# Shaping a nanobody against a sensory transduction regulator

Our target is a sensory transduction regulator from Anaerovibrio.

Target sequence: MMSKKAEIFQEYLTSHNLTMFTRQDMNDQLKTSVFRSAFSVEGQNIPFIIVVDESAFSVMQVQIASSVVNDTNKAKVYEAINNWNITLKPFKYVVDTDGSLILTCCMMNPDGKMDGDQANAMMNIILNYLTKEYKNILSAVK

Starting nanobody, numbered sequentially along the chain: QVQLVESGGGLVQPGRSLRLSCAASGYTLNSFVIAWYRQAPGKQRELVASIILRDRRNYADSVKGRFTISRDNGKNTVYLQMNSLKPEDTAVYYCNVGLDDYWGQGTQVTVSS

Folding the sequences together gives this model.
Amino acid sequence: MMSKKAEIFQEYLTSHNLTMFTRQDMNDQLKTSVFRSAFSVEGQNIPFIIVVDESAFSVMQVQIASSVVNDTNKAKVYEAINNWNITLKPFKYVVDTDGSLILTCCMMNPDGKMDGDQANAMMNIILNYLTKEYKNILSAVK
Amino acid sequence: QVQLVESGGGLVQPGRSLRLSCAASGYTLNSFVIAWYRQAPGKQRELVASIILRDRRNYADSVKGRFTISRDNGKNTVYLQMNSLKPEDTAVYYCNVGLDDYWGQGTQVTVSS
């Protein structure tokens, strides 16, 4: 079952011919729908999701690199991402428990209505950022 | 190719515990979606527990308080701890990582006196 927010977002995607998403409906208490896609940056396919549910928030998460942080480099990487995060407004870096480097972004939906233009704008902001910085990000986590 | 291998099922008496494991290969587990489903004979597959993102855990009402989903990133493995098992929990249990086309063989859990 889709939430009303997810129905609104699906209609936004359909009406704007945004066909790059697949959707999984979780049938949980918050009626969560996970919209999956990927950015293409310098020949790399960078997966991301948008999580839409009955809460006041929707979350975008981008998998920058899988399992790149380990015990040898994590102190260096944690310092680097903290320094980057200080200057970023729209999203933050996080190292997941599996050592993956991700970007996460929270979007507020105050009336339970998904703002498709806001979500699309955030996707474009992240794509532009990765187009400029992806190579530097990967170098820093070596 | 993504491969998911479930294990840890068995025949147990009511009130006992089992811990299910799901080992992934060809796919690195991440913070997107990790879930356990089950299918009883003659019924549709149903969601039992999920982790969405890195920290949001959800459980079906029938298992809430008894089952716990977790993952071990170092072992690329997802777990389902099942406590206080009931006959109604009898099913084949499958893990899924948000890829609708990839289901393993599952692991049978049978709860009977």

Every structure and outcome we discuss comes from a prediction, and none from an experiment.

## 1. S31->T + I52->T

We begin with the binder substitutions S31->T in CDR1 and I52->T in CDR2, and the pair ranks lower than the starting design. The first adds a methyl group beside a hydroxyl, and the second makes a hydrophobic side chain smaller and more polar. Neither design has a reliable placement on the target, so contacts cannot tell us why. The start remains our template, the best design so far and the one each step builds on.

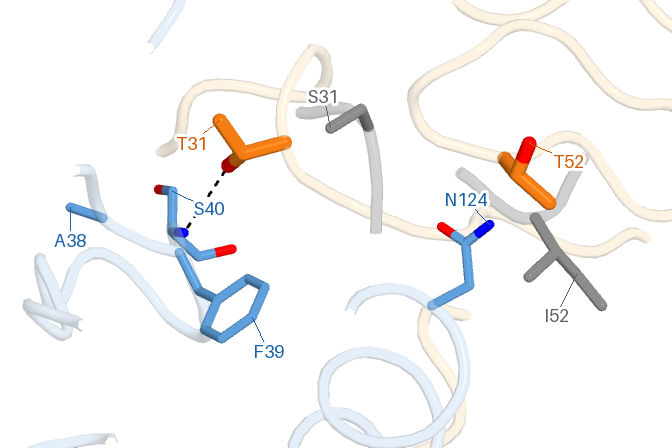
S31->T + I52->T with target residues A38, F39, S40 and N124; in these close-ups, old side chains are gray, new ones orange and target residues blue. Throughout, dashed lines are the polar contacts of just the one model drawn; the text goes by what most predictions agree on, which may be fewer bonds.

## 2. R56->K

Next comes R56->K in the binder's CDR2, a predicted loss. Lysine keeps the positive charge but gives up arginine's broad, flat guanidinium group. The binding position is still uncertain, so we can say only that keeping the charge is not enough to match the template.

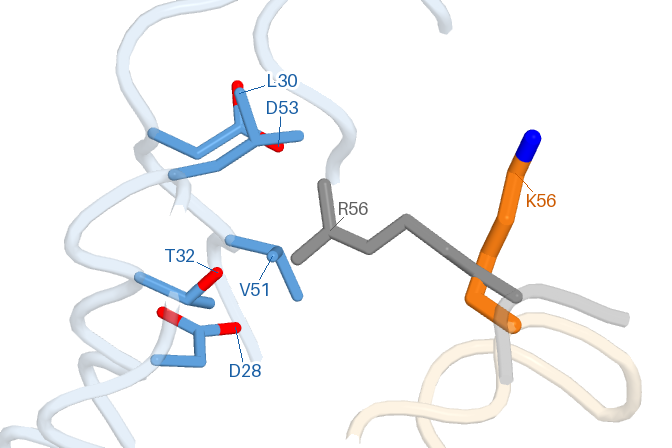
R56->K with target residues D28, T32, V51 and D53.

## 3. V33->D

With V33->D in CDR1, the design ranks lower. A small hydrophobic side chain becomes an acid, which is costly to bury without a partner. That could matter here, but we have no dependable contacts to check it against. Valine stays.

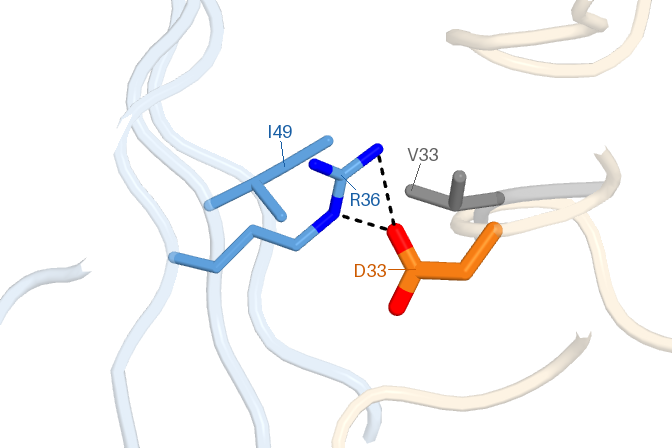
V33->D with target residues R36 and I49.

## 4. F32->M + G98->E

F32->M + G98->E gives a predicted loss. The binder's CDR1 trades a rigid ring for a flexible chain, while CDR3 acquires a charge and loses the backbone freedom of glycine. The variant has no clear docking position, and we cannot separate the two effects.

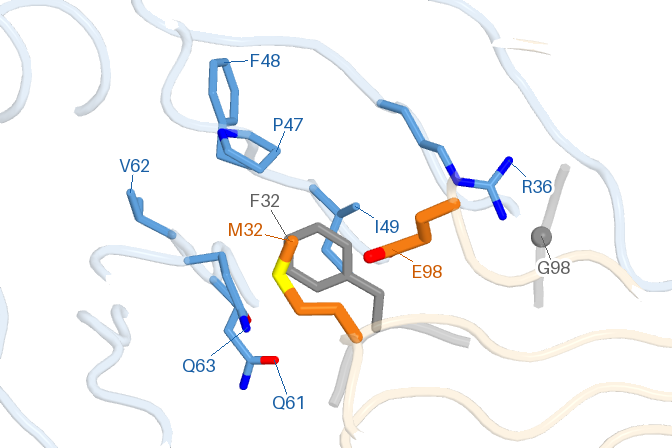
F32->M + G98->E with target residues R36, P47, F48, I49 and Q63.

## 5. R56->L

We return to binder position 56 with R56->L, which also ranks below the template. Leucine removes both the charge and the side chain's hydrogen bonding. Arginine is thus preferred over a basic and a hydrophobic replacement, though there is no trustworthy interface to explain the preference.

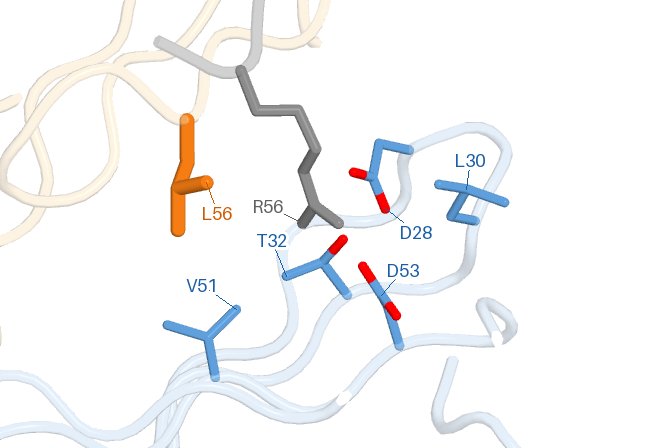
R56->L with target residues D28, T32, V51 and D53.

## 6. V33->F + L99->Y

Now take V33->F in CDR1 with L99->Y in CDR3: a predicted gain. For the first time, the binder settles into a position we can interpret. Its F33 lies against target Q24, M26 and R36. Its Y99 rests on target S37, A38, N45 and P47, and hydrogen bonds to N45.

These target residues mostly sit in strands. A ring can cover such a surface, including the nonpolar stretches of glutamine and arginine, and tyrosine adds a polar tip. That plausibly helps anchor the binder, although we cannot divide the credit between the substitutions. Both enter the template.

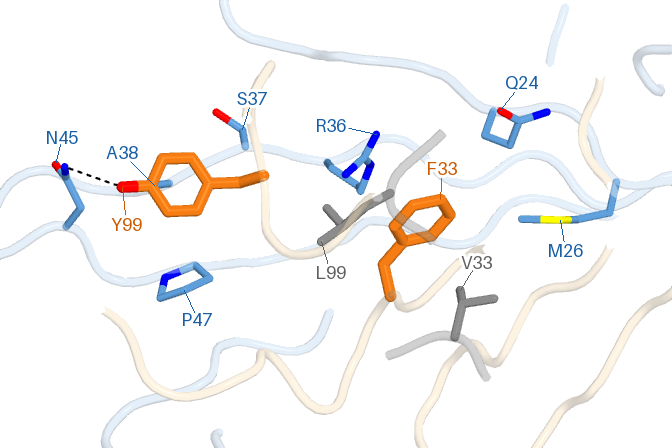
V33->F + L99->Y with target residues Q24, M26, R36, A38, N45 and P47.

## 7. F32->N + I52->N

F32->N + I52->N brings a large predicted loss. In the template, binder F32 packs against target F48, I49, Q61, V62, Q63 and I102, while binder I52 leans on target V34. With amides at both positions, the binder no longer has a reliable placement. Giving up so much hydrophobic surface at once may be the problem, but we cannot blame either substitution alone. Neither is kept.

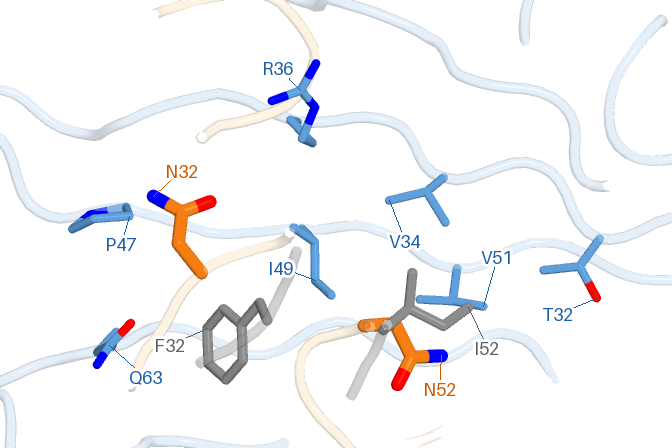
F32->N + I52->N with target residues V34, P47, I49, V51 and Q63.

## 8. N30->T + F32->Q

Within CDR1, N30->T + F32->Q ranks lower. Binder N30 only grazes target P47 and Q63 in the template, whereas F32 has the broad contact we just saw. The variant's position becomes uncertain. Losing the ring is a possible cause, but the threonine could also alter the loop's shape.

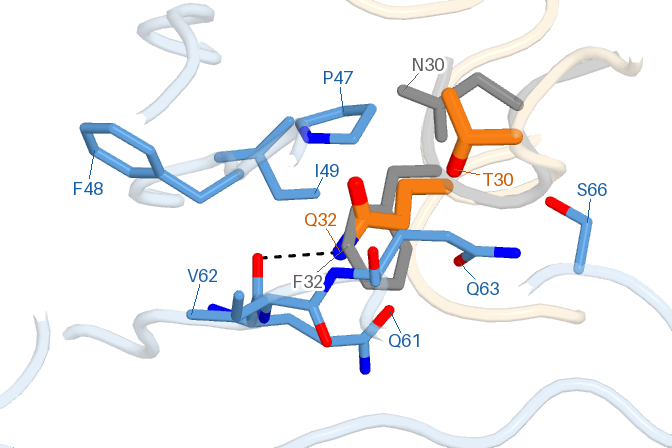
N30->T + F32->Q with target residues P47, F48, I49, Q61 and Q63.

## 9. D100->N

For D100->N in CDR3, we see a large predicted loss. Binder D100 merely brushes target R36, yet neutralizing it while keeping nearly the same shape leaves no dependable complex. So light a contact does not explain the result. The charge may attract that arginine from a distance, or help organize the binder's own loop. We keep the aspartate.

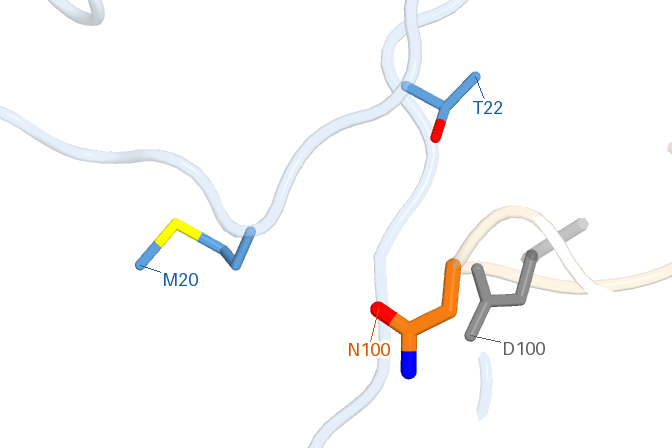
D100->N with target residues M20 and T22.

## 10. N58->Y

N58->Y, in CDR2, ranks far below the template. Binder N58 sits against N27 in a target loop and hydrogen bonds to its backbone. With tyrosine there, the binder cannot be placed with confidence. A short amide suits a close approach to a backbone, and a bulky ring may not fit the same space.

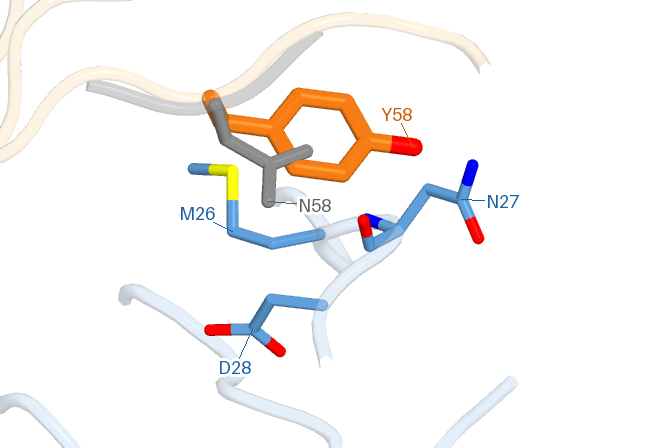
N58->Y with target residues M26, N27 and D28.

## 11. N58->I + Y99->G

The combination N58->I + Y99->G is a predicted loss. Binder I58 packs on target M26 and D28, in place of the hydrogen bond to N27. Binder G99 makes only glancing contact with target R36 and P47, where tyrosine covered a patch and bonded to N45. A new contact between binder N73 and target D98 evidently does not compensate.

The complex remains interpretable, so the bond to N27 is not essential for placing the binder. Losing the tyrosine's packing is a plausible cost, but it is not isolated here. The template is unchanged.

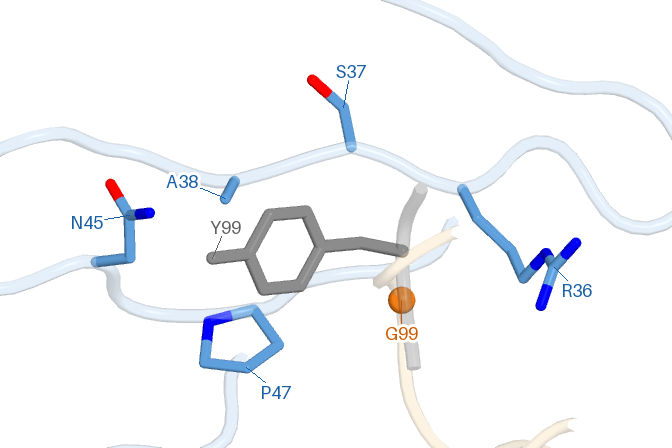
Y99->G with target residues R36, S37, A38, N45 and P47.

## 12. F32->N + D55->H

With F32->N + D55->H, we get a large predicted gain. Binder N32 covers less than the phenylalanine did, but still packs on target I49 and Q61, and adds a hydrogen bond to the Q61 backbone. In CDR2, D55 had no persistent contact, while H55 packs on target D96 and hydrogen bonds to it. Replacing an acid with a hydrogen bond donor makes chemical sense beside a target aspartate.

The neighbors adjust too. The backbone of binder L29 bonds to target Q63, binder I52 reaches target M26, and binder R54 packs on target Q61, while binder T28 leaves target S66.

Recall that F32->N also appeared in step 7. The asparagine is clearly acceptable in some company, but we cannot say whether it contributes here or histidine carries it. Both go into the template.

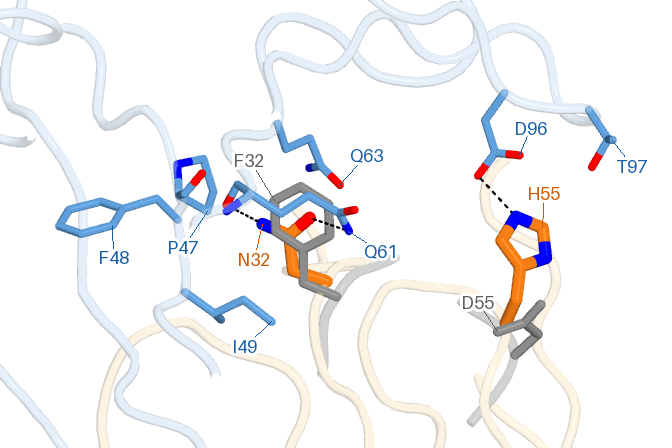
F32->N + D55->H with target residues I49, Q61, Q63 and D96.

## 13. N32->F + Y99->I

N32->F + Y99->I ranks far lower. Binder F32 recovers its broad packing, from target F48 and I49 across to I102, but the hydrogen bond to the Q61 backbone goes, as does binder R54's packing on Q61. Binder I99 just skims target T22 and R36, abandoning the tyrosine's patch.

Both variants that remove Y99 lose that patch and rank lower, which suggests the tyrosine matters, though each carries a second substitution. We stay with N32 and Y99.

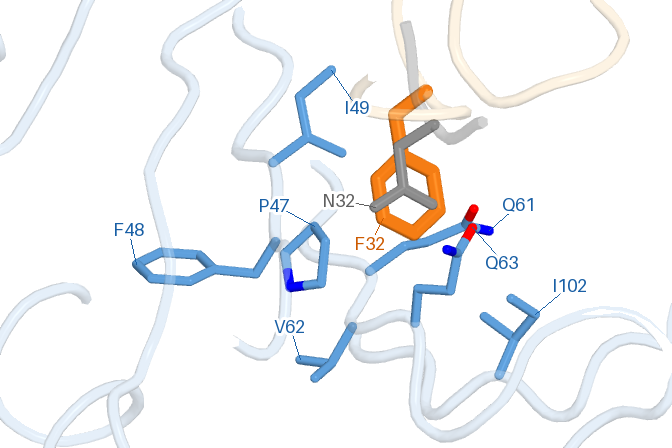
N32->F with target residues F48, I49, Q61, V62, Q63 and I102.

## 14. R56->D

Reversing a charge with R56->D produces a large predicted loss. Binder R56 makes only faint contact with target T32, V51 and D53, and the aspartate variant has no reliable placement. Repulsion from target D53 could contribute. But lysine and leucine also ranked lower on the starting design, so arginine's reach or shape may matter along with its charge. It stays.

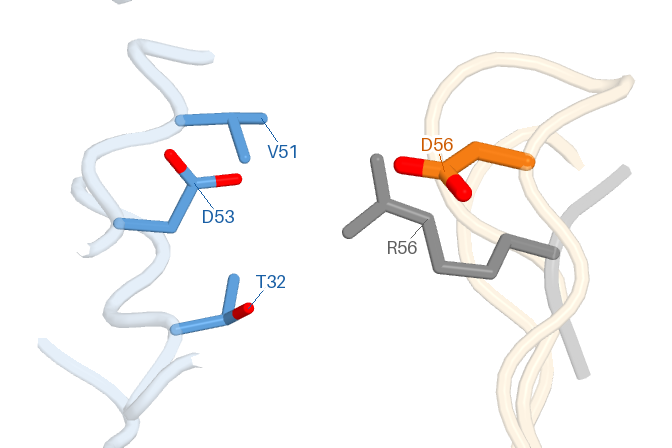
R56->D with target residues T32, V51 and D53.

## 15. R54->N + G98->Q

R54->N + G98->Q ranks lower than the template. In CDR2, binder R54 forms salt bridges with target D96 and D98, hydrogen bonds to Q63 and S100, and packs on Q61, D96 and I102. The shorter, neutral N54 packs on target D96 and bonds to D96 and T97, but cannot make salt bridges.

In CDR3, binder G98's backbone bond to target R36 gives way to Q98 bonding with the backbones of target S37 and F48 and packing on P47. CDR1 also shifts: binder T28, N30 and S31 pick up contacts, while L29 and N32 lose hydrogen bonds and N30 leaves target P47. The new contacts may not repay the lost charge pairing, though either substitution could be responsible. We keep neither.

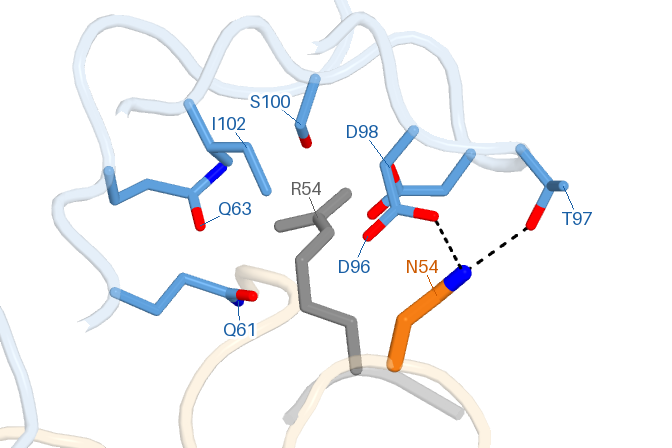
R54->N with target residues Q61, Q63, D96, T97, D98 and S100.

## 16. L29->E

L29->E in CDR1 gives a predicted gain. Binder E29 keeps the backbone hydrogen bond to target Q63 and adds one to S66. Binder N30 and N32 gain backbone bonds to target Q63, and N30 also bonds to target D98. In exchange, binder S31 loses its backbone bond to Q63, N32 its bond to the Q61 backbone, and N30 its packing on P47.

The glutamate makes no salt bridge, so its benefit is probably indirect, perhaps letting CDR1 lie more favorably along the target's strand. We carry it forward, and this is the best design overall.

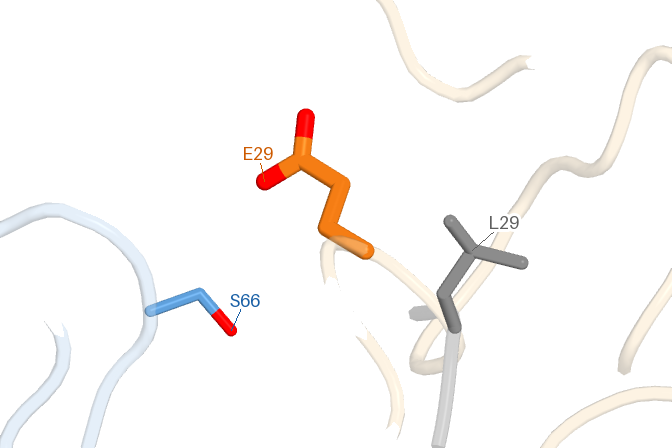
L29->E with target residue S66.

Final sequence: QVQLVESGGGLVQPGRSLRLSCAASGYTENSNFIAWYRQAPGKQRELVASIILRHRRNYADSVKGRFTISRDNGKNTVYLQMNSLKPEDTAVYYCNVGYDDYWGQGTQVTVSS

This design carries L29->E + F32->N + V33->F + D55->H + L99->Y. It ranks far higher than the start, and its predicted interface is moderately confident.

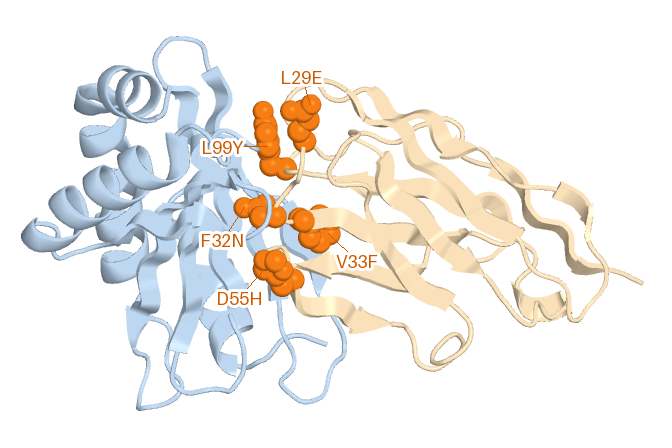
The whole final complex, with the target pale blue, the binder pale orange and the side chains that differ from the start as orange spheres.

## What this target wants from a binder

The predictions favor aromatic side chains on the target's strands: binder F33 against target Q24 and R36, and binder Y99 across R36, S37, A38, N45 and P47, with a hydrogen bond to N45. Framework residues Y37 and L47 add packing on target Q24, while binder N96 and the G98 backbone bond to target R36.

At the target's acidic D96 and D98, they favor a long basic side chain, binder R54, with H55 as a hydrogen bonding neighbor. Binder I52 and L53 supply hydrophobic contact with target V34, I49 and V51. Along target Q63 and S66, the preferred CDR1 has polar residues at 29, 30 and 32 and binds largely through its backbone. Many of these preferences come from paired substitutions or from contacts alone, so their individual weights are uncertain.

The predictions disfavor replacing binder R56 with lysine, leucine or aspartate, neutralizing D100, and putting a bulky ring at 58. More tentatively, they argue against giving up Y99 or R54, or making position 52 polar. And treat light contacts with care: R56 and D100 hardly meet the target, yet changing either one alone can bring a large predicted loss.